Q: What chemical problem does this site on the SirA family protein from Micrococcales pose for a nanobody?

A: It is a mostly helical surface where greasy and aromatic side chains lie among charged ones, so a binder must cover the former without stranding the latter away from water. The structures and binding effects here are a prediction model's presumably sensible guesses, and none is measured.

Q: The target sequence is: MGADCPVEFDTTGARCVTMLVKIRARLAELPVGGRLVVVSDDPTSVYDLPAWCHMTHHAYVGVSHEGNIMRHTLEVTPDSVRTATGRPWARPSSEDA

The starting nanobody is: EVQLVESGGGVVQPGGSLRLSCAASGFTLSIYSVFWYRQAAGIERELIASILRGSIPLYVDSVKGRFTISRDNSENTMYLQMNSLRAEDTGLYYCAAVRVTWRGGRRRFNEYWGQGTLVTVSS

Here is the predicted structure of the unmutated complex.
Amino acid sequence: MGADCPVEFDTTGARCVTMLVKIRARLAELPVGGRLVVVSDDPTSVYDLPAWCHMTHHAYVGVSHEGNIMRHTLEVTPDSVRTATGRPWARPSSEDA
Amino acid sequence: EVQLVESGGGVVQPGGSLRLSCAASGFTLSIYSVFWYRQAAGIERELIASILRGSIPLYVDSVKGRFTISRDNSENTMYLQMNSLRAEDTGLYYCAAVRVTWRGGRRRFNEYWGQGTLVTVSS
Repeated sequence: MGADCPVEFDTTGARCVTMLVKIRARLAELPVGGRLVVVSDDPTSVYDLPAWCHMTHHAYVGVSHEGNIMRHTLEVTPDSVRTATGRPWARPSSEDA
Repeated sequence: EVQLVESGGGVVQPGGSLRLSCAASGFTLSIYSVFWYRQAAGIERELIASILRGSIPLYVDSVKGRFTISRDNSENTMYLQMNSLRAEDTGLYYCAAVRVTWRGGRRRFNEYWGQGTLVTVSS
């Protein structure tokens, strides 16, 4: 059983930049393994959220569509909340193609 | 050839300023999300600033108010203006650019990194 039920966060009507500020704040409140469902009507979110998650080591679990509404599921990982000890970052690869 | 090249690193006294540049060649930076990282000796590379596509910049708390990330699409270059520098800002600074595309419902990443430019803050 996960630590908590996914928290839903409605960002409809918000542009990508406002959305990310709020998402970052909400993710900071979750434990490792916690999930956030971001509800968005911003069509750029399918590019920005996966890119941000990738580069900050949050897990981008997936997205579902309901009309023009997208529900993005994000997950906090040990690497996404830690800057102590850190992990060596390898050069990226395109293996996820 | 596709690459990102950082420049502008150097030695500066505490309280000083530096402006780092990250020039892209072989691709159009404006359709990428852009990032600055730093790595101090003996610790892991950390994200310090980012601009997603068309977004306002995001910063980690340790640099907020002192560093400014920006992008000049006409020069295909991004920048990191560093003010009020402190000894703990010493390290290698890397730029990165990421573009996400979707194919058959799967994410694909085009991701490029610079080689790093050294910043040393010492009296």

Numbering runs sequentially along each chain, without an antibody scheme, and each round is compared with the parent sequence, the best so far. What does Leu58→Tyr in the binder's CDR2 do?

A: The modelled interaction stays about the same. Leucine rests against target Leu20, whereas tyrosine only grazes target Leu20 and Arg24 in a shifted pose. The larger ring brings no evident benefit and is not kept.

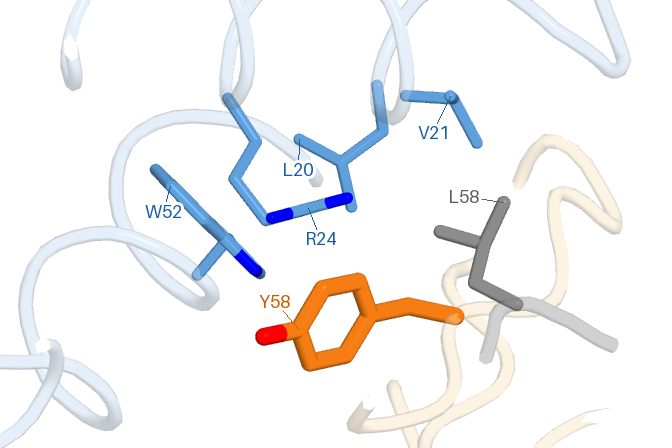
Leu58→Tyr, with the old side chain gray, the new one orange, and target Leu20, Val21, Arg24 and Trp52 blue. The close-ups each come from a single predicted structure, whose polar contacts are dashed; the text follows the consensus of the predictions, so the two can differ.

Q: What about Val34→Thr and Phe35→Tyr in CDR1, with Glu111→Ser in CDR3?

A: The modelled interaction gets weaker. In the parent sequence, Val34 has no steady contact, Phe35 lies against target Met55, and Glu111 hydrogen-bonds to target His54. The variant cannot be placed reliably, and no single mutation can be blamed.

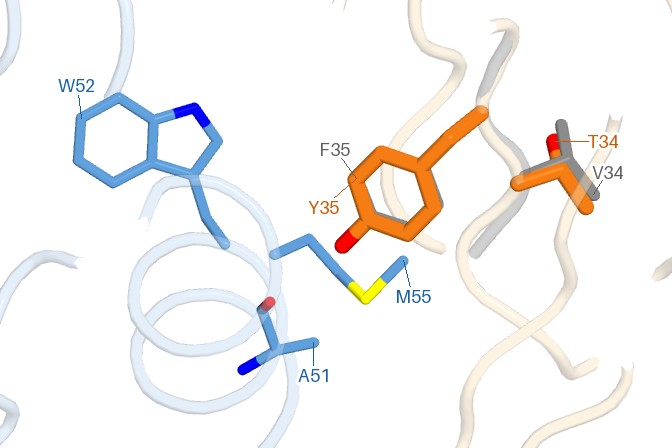
Phe35→Tyr and Val34→Thr overlaid on the parent pose, with target Ala51, Trp52 and Met55.

Q: And Phe35→Ile alone?

A: That makes the modelled interaction much weaker, leaving no dependable pose. Aromatic rings pair well with methionine sulfur, and a shorter, branched side chain probably cannot replace the flat face offered to target Met55.

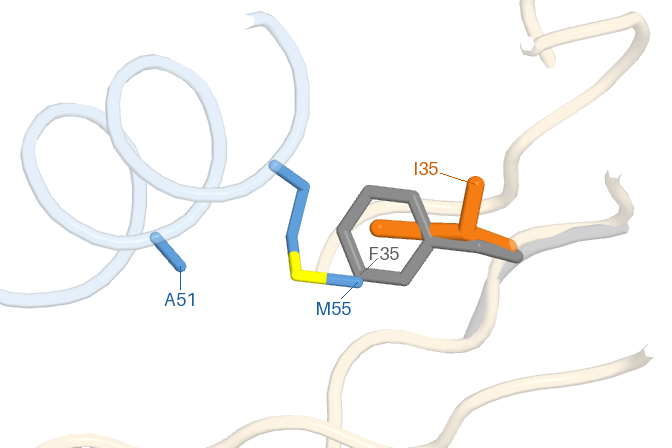
Phe35→Ile overlaid on the parent pose, with target Ala51 and Met55.

Q: Suppose Phe35→Tyr comes with Ser55→Gly in CDR2 and Trp102→Tyr in CDR3?

A: The modelled interaction weakens sharply. Besides the contact at position 35, this puts at risk Ser55's contact with target Val17, and Trp102's packing against target Tyr47 and Tyr60 and hydrogen bond to the target's Val46 backbone. Without a trustworthy pose, which loss matters is unclear.

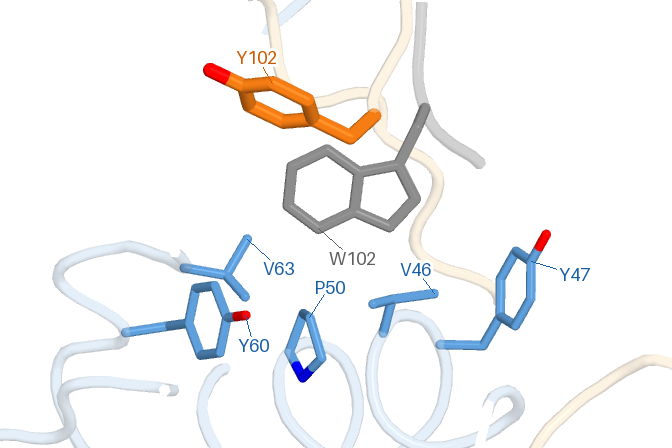
Trp102→Tyr overlaid on the parent pose, with target Val46, Tyr47, Pro50, Tyr60 and Val63.

Q: How do Ser33→Asn in CDR1, Ile56→Leu in CDR2 and Glu111→Arg fare?

A: Together they give a far weaker modelled interaction, with the binder's placement uncertain. Originally Ser33 brushes target Asp48 and Ala51, and Ile56 meets target Val17. Arginine cannot accept a hydrogen bond from target His54 as glutamate can, but this round does not isolate that effect.

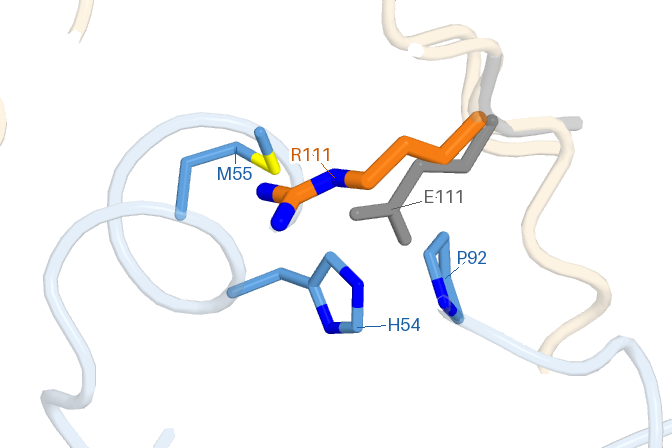
Glu111→Arg overlaid on the parent pose, with target His54, Met55 and Pro92.

Q: What happens with Arg107→Gly in CDR3?

A: The modelled interaction is essentially unchanged. Arginine leans on target Pro50 and Tyr60 and hydrogen-bonds to the latter's backbone. Glycine loses these contacts, while binder Val98 gains one with target Ala51, perhaps compensating. The starting design remains the parent sequence.

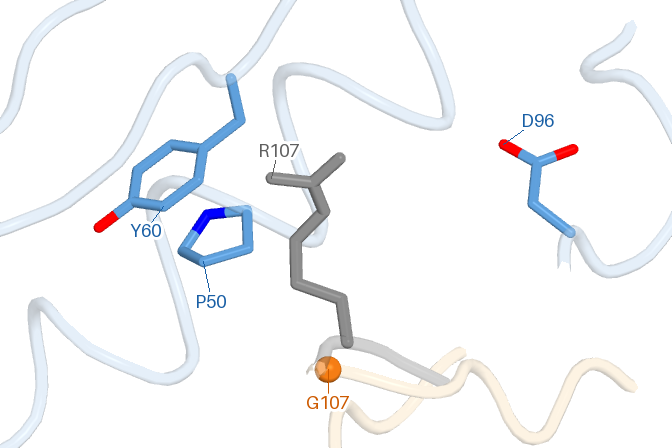
Arg107→Gly, with target Pro50, Tyr60 and Asp96.

Q: And Leu52→Trp in CDR2?

A: A weaker modelled interaction results. The binder's leucine nestles among target Leu20, Asp48 and Trp52. A double ring may be too bulky for that space, though there is no reliable pose to confirm it.

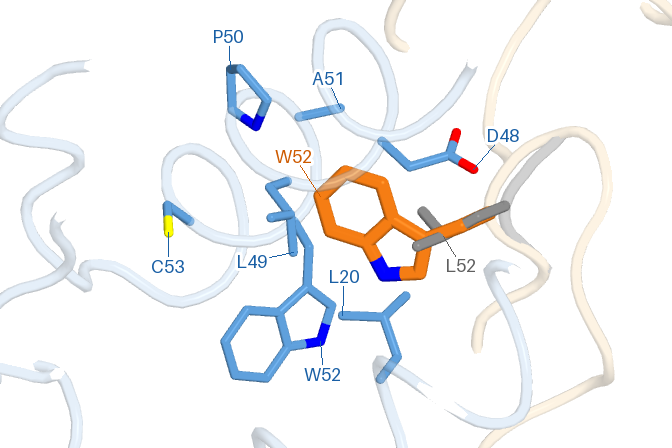
Binder Leu52→Trp overlaid on the parent pose, with target residues including Leu20, Asp48, Ala51 and Trp52.

Q: What comes of Phe35→Trp, Ser55→Gly and Leu58→Asp together?

A: The modelled interaction gets stronger, and all three enter the parent sequence. In a shifted pose, Trp35 reaches target Trp52 as well as Met55. Asp58 trades leucine's contact with target Leu20 for a salt bridge to target Arg24, and Gly55 lets go of target Val17. Binder Leu47 also picks up target Trp89, while binder Leu52 loses target Trp52. The broader ring and the charge pair are plausible contributors, but their effects cannot be separated.

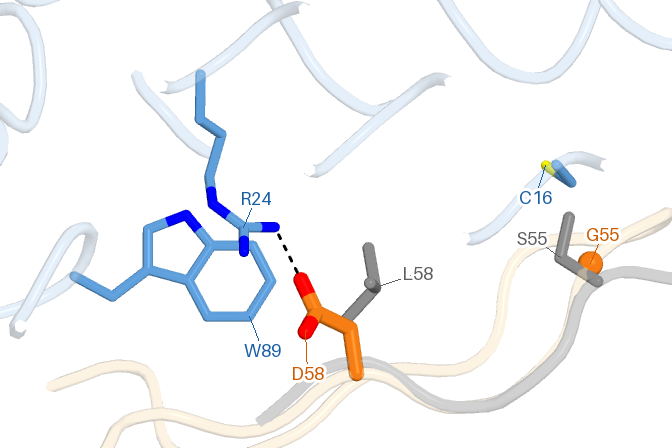
Leu58→Asp and Ser55→Gly, with the old binder overlaid on the new pose, beside target Cys16, Arg24 and Trp89.

Q: From there, what does Trp35→Tyr do?

A: It greatly weakens the modelled interaction, and no convincing pose remains. Tryptophan covers target Trp52 and Met55. Since phenylalanine is tolerated in the starting design, tyrosine's smaller size seems an incomplete explanation; its hydroxyl may be buried without a partner. That would also fit both earlier variants carrying Tyr35.

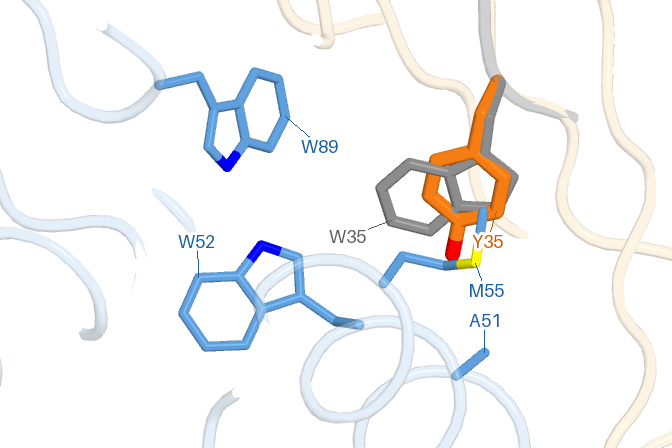
Trp35→Tyr overlaid on the parent pose, with target Ala51, Trp52, Met55 and Trp89.

Q: How about Trp35→Phe with Leu52→His and Gly54→Thr in CDR2?

A: The modelled interaction becomes much weaker, with no secure placement. The ring facing target Trp52 and Met55 shrinks, and a polar group replaces the leucine against target Leu20 and Asp48. Gly54, whose backbone hydrogen-bonds to target Asp48, acquires a branched side chain. Any of these could contribute.

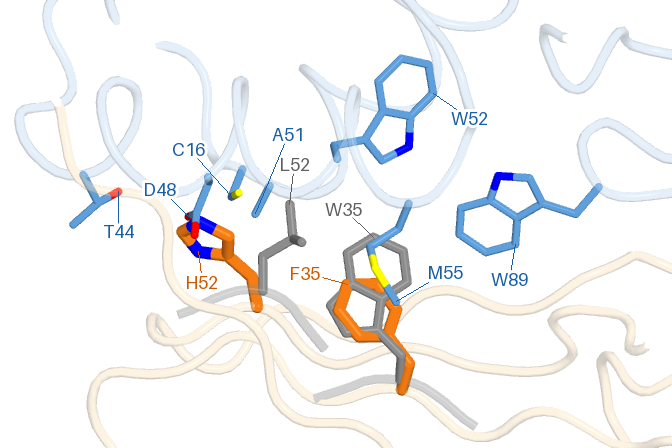
Trp35→Phe and Leu52→His overlaid on the parent pose, with target residues including Asp48, Ala51, Trp52 and Met55.

Q: What does Pro57→Ile in CDR2 change?

A: It strengthens the modelled interaction and is carried forward. Either residue only skims target Val17, so direct contact does not explain the gain. Removing proline's constraint may let the binder settle differently: its Ile56 moves from target Val17 to Met19, its Trp35 adds target Ala51, and framework Tyr37 hydrogen-bonds to the target's Met55 backbone. Binder Leu47 gives up target Trp89.

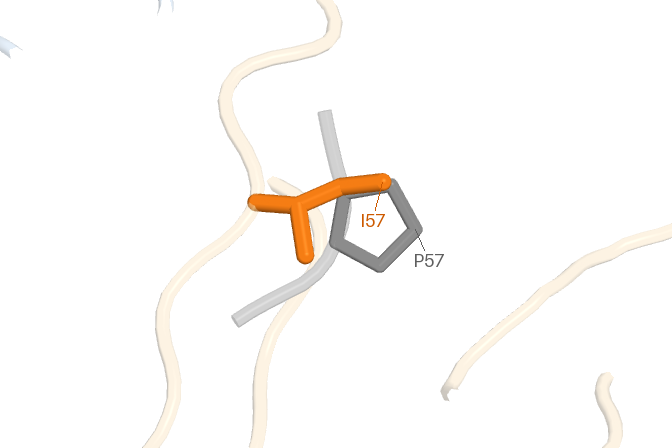
Pro57→Ile, with no target residue near enough to draw.

Q: And Gly54→Tyr by itself?

A: The modelled interaction is far weaker, and the pose becomes uncertain. Glycine's tiny size and flexibility probably let its backbone approach target Asp48 for the hydrogen bond. The earlier variant with threonine here is consistent with that reading.

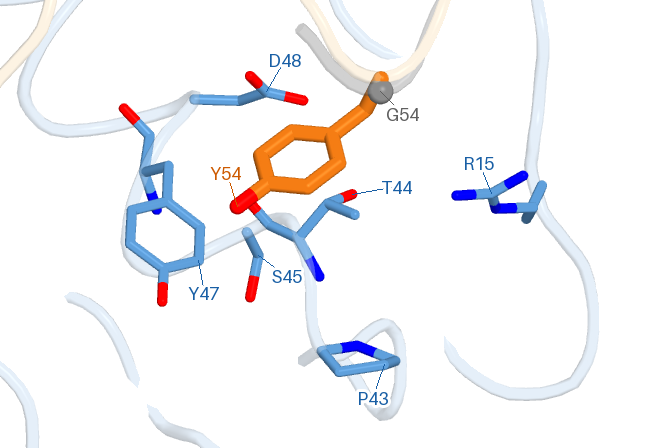
Gly54→Tyr overlaid on the parent pose, with target Arg15, Pro43, Thr44, Ser45, Tyr47 and Asp48.

Q: What follows from Arg107→Pro?

A: A stronger modelled interaction, so proline joins the parent sequence. It keeps the packing against target Pro50 and Tyr60 without arginine's hydrogen bond, and binder Trp102 shifts its packing from target Tyr47 to Val46. Proline may stiffen the loop while preserving contacts that glycine gives up.

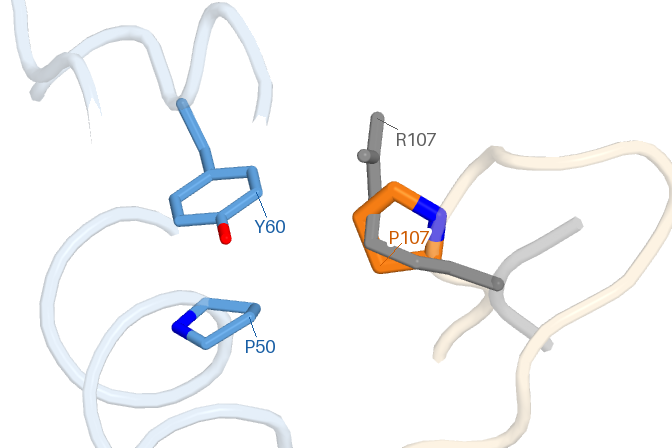
Arg107→Pro, with target Pro50 and Tyr60.

Q: How does Tyr59→Thr in CDR2 compare?

A: The modelled interaction holds level, and the parent sequence stays. Both side chains make only glancing contact with target Arg24, which suggests a peripheral position.

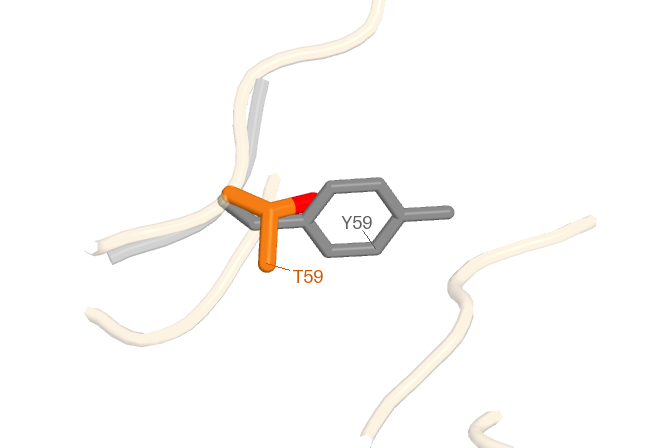
Tyr59→Thr, with no target residue within drawing distance.

Q: What about Glu111→Asn?

A: There is no appreciable change in the modelled interaction, so glutamate is retained. Asparagine also hydrogen-bonds to target His54, suggesting that this contact needs no negative charge.

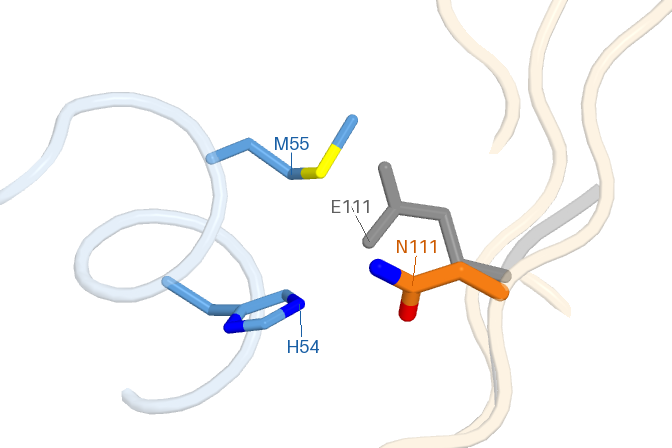
Glu111→Asn, with target His54 and Met55.

Q: And Val100→Leu in CDR3?

A: The modelled interaction gets much weaker. Valine fits against target Tyr47, Pro50 and Ala51, whereas leucine misses Ala51. Binder Trp102 also loses target Val63, and binder Pro107 loses target Pro50 and Tyr60. The longer side chain seems to prop the loop away from the surface.

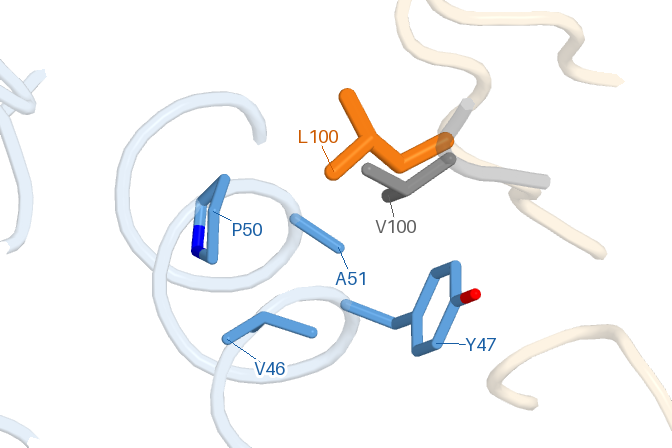
Val100→Leu, with target Val46, Tyr47, Pro50 and Ala51.

Q: What of a round combining Leu52→Phe, Val100→Ala and Trp102→Tyr?

A: The modelled interaction weakens. The pose shifts, with binder Phe52 adding target Trp52 and binder Ile56 adding target Cys16. However, Ala100 retains only target Tyr47, and Tyr102 keeps its packing and backbone hydrogen bond at target Val46 but loses target Tyr60 and Val63. The thinner CDR3 coverage may outweigh the gains, though no mutation is isolated.

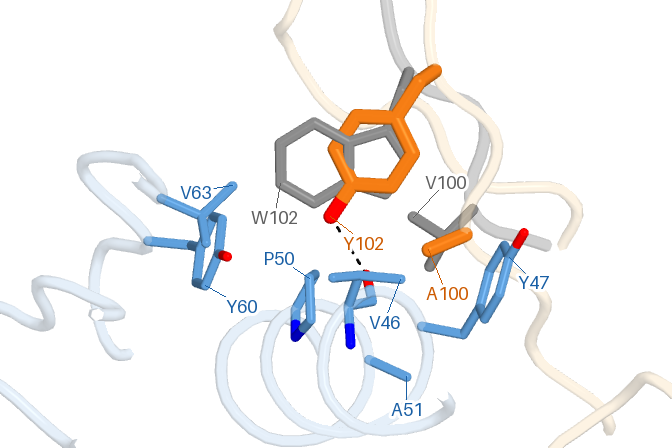
Trp102→Tyr and Val100→Ala, with target Val46, Tyr47, Pro50, Ala51, Tyr60 and Val63.

Q: Which design comes out best overall?

A: The one carrying Phe35→Trp, Ser55→Gly, Pro57→Ile, Leu58→Asp and Arg107→Pro. Its modelled interaction is far stronger than the starting design's, and its interface is predicted with confidence.

Its sequence is: EVQLVESGGGVVQPGGSLRLSCAASGFTLSIYSVWWYRQAAGIERELIASILRGGIIDYVDSVKGRFTISRDNSENTMYLQMNSLRAEDTGLYYCAAVRVTWRGGRPRFNEYWGQGTLVTVSS

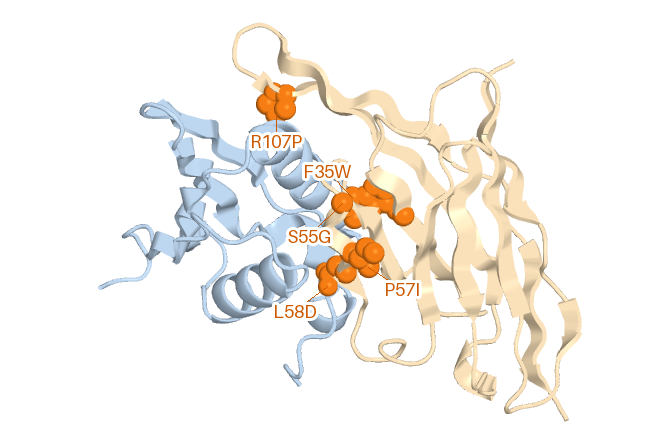
The whole final complex, with the target pale blue, the binder pale orange, and side chains differing from the start as orange spheres.

Q: What does this target want from a binder?

A: The predictions favor a hydrophobic cradle for target Met55, built from binder Trp35, Tyr37, Val98 and Trp113, with an aromatic ring lacking a hydroxyl at position 35.

In CDR2, they favor a medium-sized Leu52 and Ile56 around target Leu20, backbone hydrogen bonds from Arg53 and Gly54 to target Asp48, and isoleucine over proline at 57. An acidic residue at 58 suits target Arg24, although it appears only as part of a combined gain.

In CDR3, they favor compact Val100 against target Tyr47, Pro50 and Ala51, broad Trp102 across target Val46, Tyr60 and Val63, and Pro107 and Phe109 beside target Pro50. Either glutamate or asparagine at 111 can partner target His54.

The predictions argue against tyrosine or isoleucine at binder position 35, tryptophan at 52, bulk at 54 and leucine at 100. On this surface, they favor side chains that fit closely over those that are merely larger or greasier.